# Substitutions in a nanobody against a nonstructural protein

The target is a nonstructural protein, or possibly one domain of it: MIHYQFSIYDSKAGAYLPPFILPREEMAIRTFGDCINATDHQFSLHPEDYTLFRLGTWDDETARFTPEANGPHPVGNGVEFIRHQSPDYDHAAETSQDPKLETFSHEPSVLTSATGSNSTE

The starting nanobody, numbered sequentially rather than by an antibody scheme: QVQLVESGGGLAQAGGSLRLSCAASGRIDVIYLDAWFRQPPGKEREFVAAGNSERGRTYYADSVKGRFTISRDNAKNTVYLQMNSLKPEDTAVYYCAALASDKDGPGREYWYWGQGTQVTVSS

Predicted starting complex, target first:
């Protein structure tokens, strides 16, 4: 079975935290998101300092690590995992008021819904 | 190197509006996030808003949700923060920031920061 290796980069320390292995990336996303949104977790105090990375794969049949081809792959920065208290409202999804201004347009995403990030229409 | 310059700060009355701008320049490879932070008087810097262009998503601190809007003009390489329904507690130095990679750098993203612009909201 292929597992995935992850780490969290701490930009203040200038270092990756000790890595961890999970069967699926969704589990890493959920766990990191829980830490970002915890009341008193180190990650929740300064979410911008922490970025979740996928480092590669682990094959439990061969004990082989295979790194990501282009080095650590950023899954997302901590600010992207902040959950809202109100259910899905439209402000995050529709932010353009000027036809010449581009906004960060909303599109439906399973990952966004799973992490509790801004996933509104 | 990547340089970010804020503008548009100033004095506003409670209930008023301001629009901050952040112009990015330099040898930018990729911008992963555009963001705004603020530092209220006597407090630590705190997150305000972010936009991920690749995923098409925005993120807001609870204290500004529904009042502030982040947007981007790609032609001008400029990010905006529209601040409506201003409150005295919005008084702070506002910093634009970008999580980006530099064309000349090690290929890893870093946070680049502007110098900050003062916003003062009187009651």
């Amino acid at each position: 079975m292929i597992h995935y290796q992850f780490s969290i980069y701490d930009s203040k320390a200038g270092a990756y935290l000790p890595p961890f292995i999970l069967p699926r990336e969704e589990m890493a996303i959920r766990t990191f998101g829980d830490c970002i949104n915890a009341t008193d977790h180190q990650f929740s105090l300064h979410p911008e300092d922490y970025t979740l990375f996928r480092l590669g794969t682990w094959d439990d049949e061969t004990a082989r690590f295979t790194p990501e081809a282009n080095g650590p792959h950023p899954v997302g920065n901590g600010v992207e995992f902040i959950r809202h208290q109100s259910p899905d409202y439209d402000h995050a999804a529709e932010t353009s008021q000027d036809p010449k201004l581009e906004t960060f347009s909303h599109e439906p995403s399973v990952l966004t819904s799973a992490t509790g990030s801004n996933s509104t229409e | 190197q990547v340089q970010l310059v804020e503008s548009g700060g100033g004095l506003a009355q409670a209930g008023g509006s301001l629009r901050l701008s952040c112009a990015a320049s330099g040898r930018i490879d990729v911008i992963y996030l555009d963001a705004w932070f603020r530092q209220p008087p006597g407090k630590e810097r705190e997150f305000v808003a972010a936009g991920n262009s690749e995923r098409g998503r925005t993120y807001y601190a609870d204290s500004v949700k529904g009042r502030f809007t982040i947007s981007r003009d790609n032609a001008k390489n400029t990010v905006y923060l529209q601040m409506n329904s201003l409150k005295p507690e919005d008084t702070a130095v506002y910093y634009c920031a970008a999580l980006a990679s530099d064309k000349d750098g090690p290929g890893r993203e870093y946070w680049y920061w502007g110098q900050g612009t003062q916003v003062t909201v009187s009651s």

All structures and binding changes here are a computational model's predictions, not measurements.

## CDR2 and CDR3

The first variant combines p.Asn52Tyr and p.Thr58Tyr in CDR2 with p.Trp111Tyr in CDR3, and the calculation strongly disfavors it. In the starting design, our initial reference, Asn52 hydrogen-bonds to target Glu80 and Trp111 to the backbone of target Glu48, while Thr58 has no stable partner. The variant cannot be placed reliably. Disrupting either bond could be responsible, but the substitutions cannot be separated.

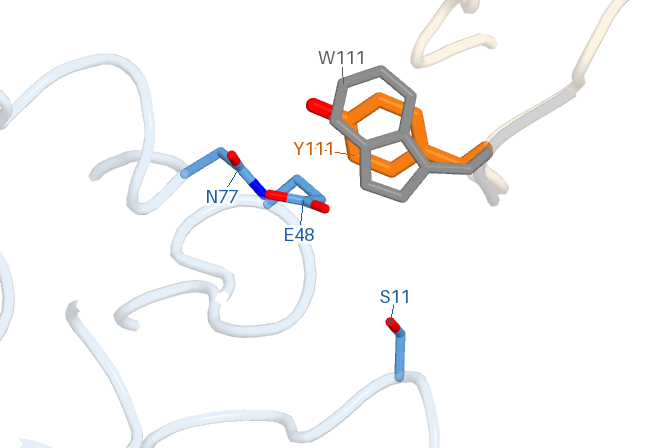
p.Trp111Tyr on the reference pose near target Ser11, Glu48 and Asn77, with the old side chain gray, the new orange and target residues blue. Dashes in these pictures mark polar contacts in a single prediction; the text follows the consensus of the predictions, so the two can differ.

With p.Gly56Arg and p.Thr58Leu in CDR2 plus p.Arg108Leu in CDR3, the calculation shows no real preference, so the reference stays. None of the original residues has a lasting contact. In a different pose, Arg56 meets target Leu101, Leu58 meets target Asp98, Leu101 and Phe104, and Leu108 reaches target Thr120. New contacts need not improve predicted binding when the whole arrangement changes.

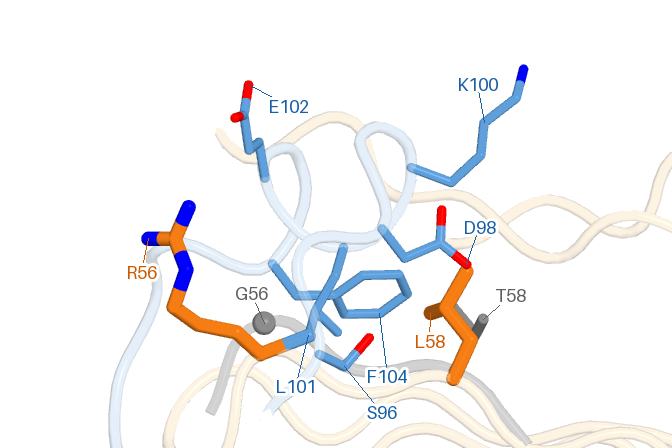
p.Thr58Leu and p.Gly56Arg near target Asp98, Leu101 and Phe104, with the old binder overlaid on the new pose.

On its own, p.Arg57Ser in CDR2 is disfavored. Arg57 has no consistent target partner and the variant's placement is uncertain, so the contacts leave this unexplained.

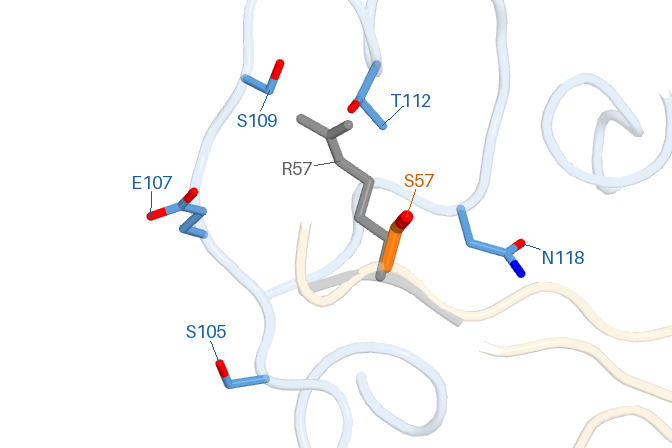
p.Arg57Ser on the reference pose, near target Ser105, Glu107 and Ser109.

The set p.Val30Ser (CDR1), p.Arg57Lys (CDR2) and p.Glu109Phe (CDR3) is strongly favored and becomes the reference. Position 30 has no stable contact either way, and Lys57 only grazes target Phe104. Glu109 lay against target Phe53, and Phe109 keeps that contact while adding target Pro74. A phenyl ring plausibly suits these nonpolar strand residues better than a carboxylate, which is costly to remove from water.

The pose also shifts, letting binder Tyr32 rest on target Gly76 and hydrogen-bond to the target's Glu80 and Val75 backbone. No single substitution can be credited with the gain.

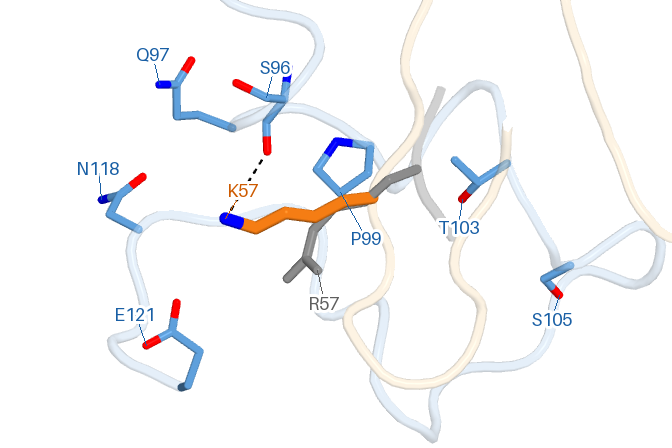
p.Arg57Lys, with target residues including Pro99, Thr103 and Ser105.

The calculation disfavors p.Gly56Ile in CDR2. Glycine has no regular contact, and isoleucine merely brushes target Phe104 in a shifted pose. That may be too little to repay restricting the loop with a branched side chain.

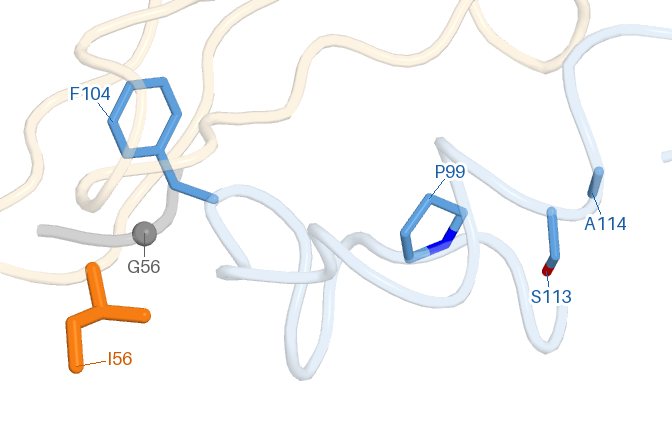
p.Gly56Ile, with target Pro99, Phe104, Ser113 and Ala114.

## CDR1 and CDR2 around target Val75 to Glu80

In CDR1, p.Leu33Met comes out disfavored. Leu33 sits against target Asn77 and Glu80; as the pose shifts, methionine keeps Glu80 but trades Asn77 for Val79. Both side chains are hydrophobic, which suggests that leucine's shape matters where this target strand leads into a helix.

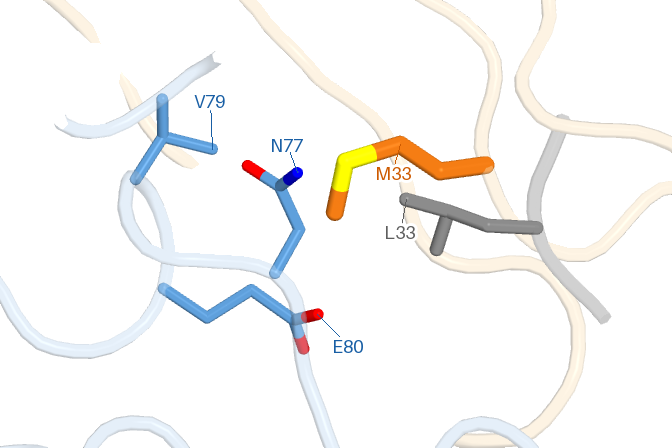
p.Leu33Met, with target Asn77, Val79 and Glu80.

Trimming a CDR2 side chain with p.Arg55Ala is disfavored by the calculation. Arg55 hydrogen-bonds to the backbone of target Val75, whereas alanine finds no partner and the nanobody docks differently. The arginine may help set the orientation.

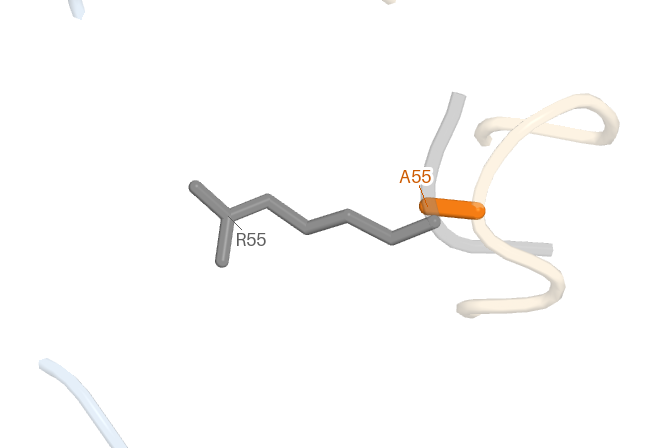
p.Arg55Ala, with the old binder overlaid on the new pose.

Back in CDR1, p.Leu33Asn is strongly disfavored. Leucine's packing against target Asn77 and Glu80 gives way to a complex with no dependable pose. Asparagine is similar in size but polar, so together with the methionine result, this suggests the site needs both nonpolar character and a suitable shape.

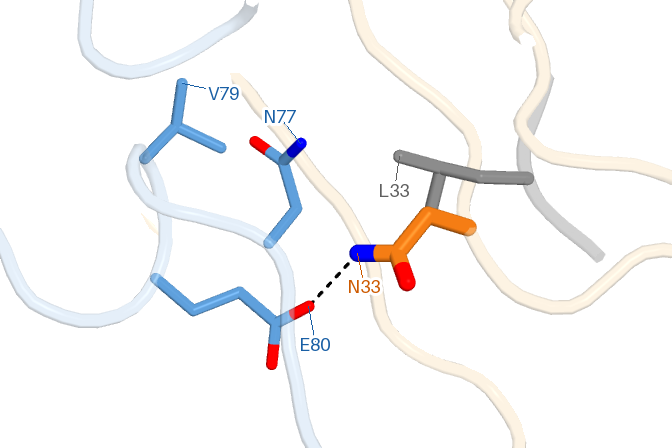
p.Leu33Asn, with target Asn77, Val79 and Glu80.

The calculation is essentially indifferent to p.Glu54Gln in CDR2, which is not kept. Glu54 has no persistent contact, and glutamine just skims target Asn118 and Glu121. The pose shifts, and binder Lys65 loses target Tyr89. The charge at position 54 seems to matter little.

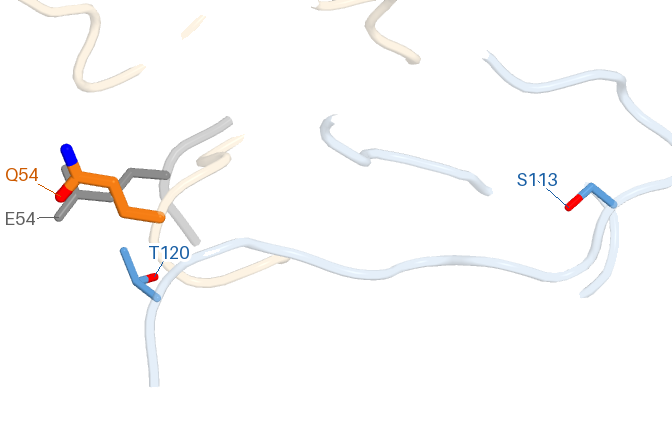
p.Glu54Gln, with target Ser113 and Thr120.

At the start of CDR2, p.Ala50Pro is heavily disfavored. Ala50 only lightly touches target Val79, yet the variant has no convincing placement. Proline removes a backbone NH and restricts the chain, so it may distort the strand supporting this loop.

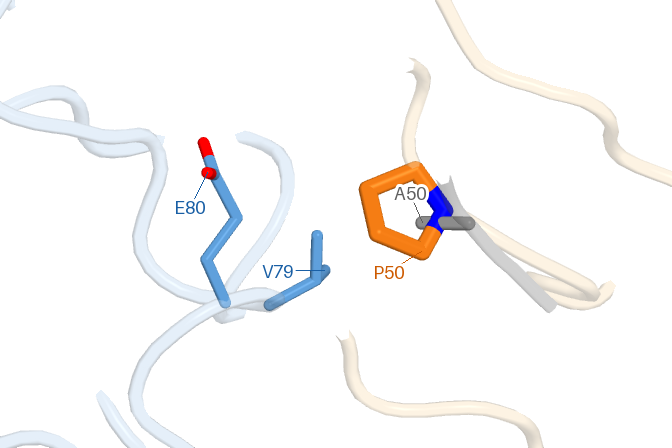
p.Ala50Pro, with target Val79 and Glu80.

## The middle of CDR3

The calculation favors p.Pro106Phe, and this variant becomes the reference. Pro106 makes only glancing contact with target Asn70, while Phe106 hydrogen-bonds through its backbone to target Tyr16. The pose shifts, and binder Phe109 gains packing against target Tyr9 and Thr51. Since the new bond uses the main chain, the benefit may come more from removing proline and reseating the loop than from the ring itself.

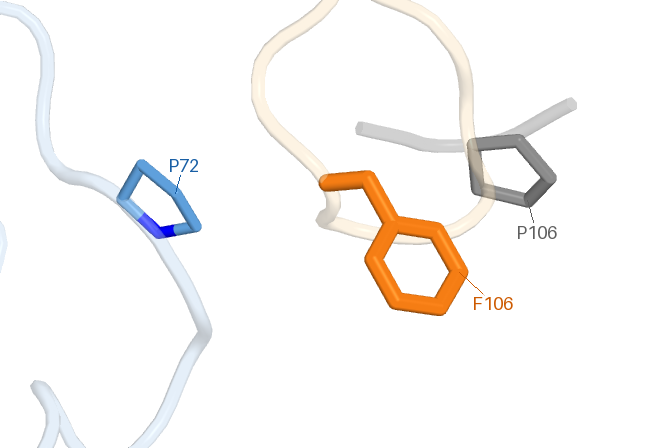
p.Pro106Phe near target Pro72, with the old binder overlaid on the new pose.

Together, p.Ser101Tyr, p.Lys103Arg and p.Gly107Pro are strongly disfavored. Tyr101 gains a hydrogen bond to the backbone of target Pro72, where serine had no stable contact, and position 103 remains unengaged. Pro107 retains glycine's backbone bond to target Tyr16 and also leans on target Pro72. However, the pose shifts and binder Ser53 loses target Phe104. Loop strain might outweigh the additions, but the contacts alone do not explain so large a drop.

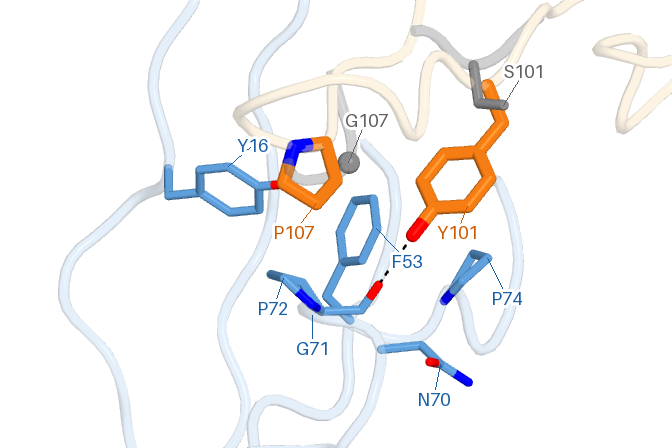
p.Gly107Pro and p.Ser101Tyr near target Tyr16, Phe53 and Pro72, with the old binder overlaid on the new pose.

## The flanks of CDR2 and CDR3

Removing a CDR2 hydroxyl with p.Tyr59Phe is disfavored. Tyr59 both rests against target Glu80 and hydrogen-bonds to it, and phenylalanine preserves only the packing. In the shifted pose, binder Tyr32 gains a bond to the target's Gly76 backbone, but binder Phe47 loses target Ile82 and binder Phe109 loses target Tyr9 and Thr51. The hydroxyl's bond to the carboxylate probably helps align the wider interface.

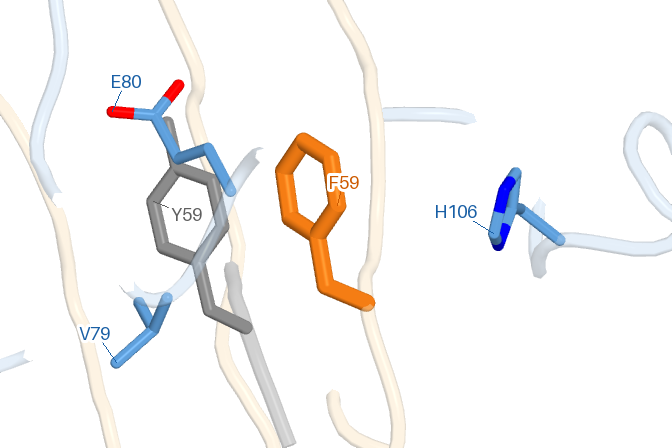
p.Tyr59Phe, with target Val79, Glu80 and His106.

A variant carrying p.Gly51Tyr and p.Asn52Ser in CDR2 with p.Leu99Tyr in CDR3 is strongly disfavored by the calculation. Position 51 loses its faint contact with target Phe104, and the shorter Ser52 scarcely reaches target Glu80, giving up asparagine's hydrogen bond. Tyr99 exchanges leucine's contact with target Asn77 for packing and a hydrogen bond at target Thr51. The pose shifts, and binder Ser53, Thr58 and Ile70 all leave target Phe104. Any of these losses could contribute.

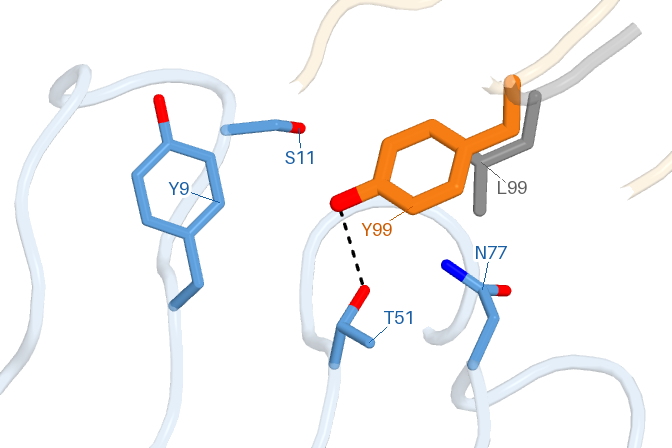
p.Leu99Tyr, with target Tyr9, Ser11, Thr51 and Asn77.

Combining p.Gly51Met and p.Tyr59Gly in CDR2 with p.Arg108Thr in CDR3 gives a heavily disfavored variant. In the reference, Gly51 grazes target Phe104, Tyr59 packs and hydrogen-bonds at target Glu80, and Arg108 lies against target Tyr9. No trustworthy pose emerges afterward. Losing Tyr59 is a reasonable suspect, given the cost of removing just its hydroxyl, but it is not isolated here.

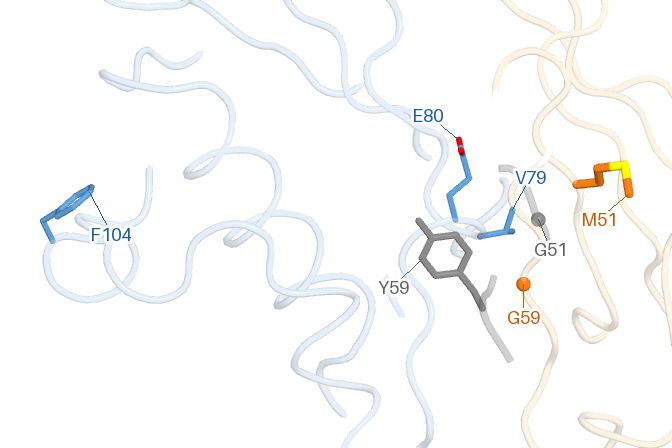
p.Tyr59Gly and p.Gly51Met, with target Val79, Glu80 and Phe104.

## The whole interface

The best design carries p.Val30Ser, p.Arg57Lys, p.Pro106Phe and p.Glu109Phe. The calculation strongly favors it over the start, with moderate confidence in the predicted interface.

Its sequence is: QVQLVESGGGLAQAGGSLRLSCAASGRIDSIYLDAWFRQPPGKEREFVAAGNSERGKTYYADSVKGRFTISRDNAKNTVYLQMNSLKPEDTAVYYCAALASDKDGFGRFYWYWGQGTQVTVSS

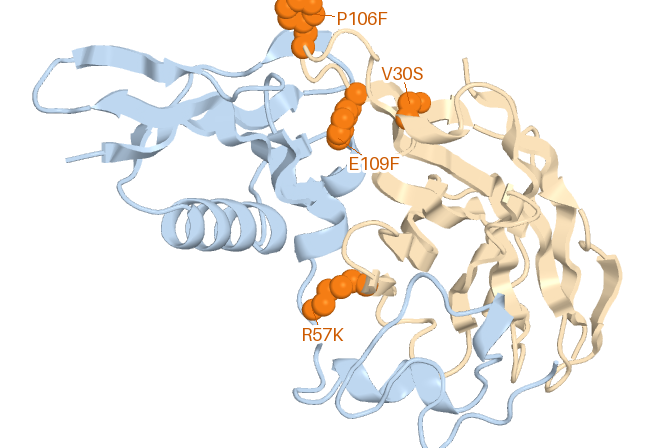
The final complex, with the target pale blue, the binder pale orange and side chains differing from the start as orange spheres.

The predictions favor a binder that surrounds target Glu80 with polar partners: hydrogen bonds from Tyr32, Asn52 and Tyr59, and a salt bridge from Arg55. Beside them, they favor leucine at binder position 33, which joins Leu99 against target Asn77.

In CDR3, the favored design lays aromatic Phe109 across target Tyr9, Thr51, Phe53 and Pro74, while the backbone at positions 106 and 107 bonds to target Tyr16. Binder aromatics also cover the target's helical residues, with Phe37 and Trp111 at Glu48, and Phe47 at Val79 and Ile82. Target Phe104 rests among binder Asp34, Ser53, Thr58, Ile70 and Arg72.

On the binder, the predictions argue against methionine or asparagine at 33, proline at 50, isoleucine at 56, serine at 57, truncating Arg55 and removing the Tyr59 hydroxyl. Bulky residues at 51, replacements for Asn52 and proline at 107 also look risky, though that evidence comes only from combined substitutions.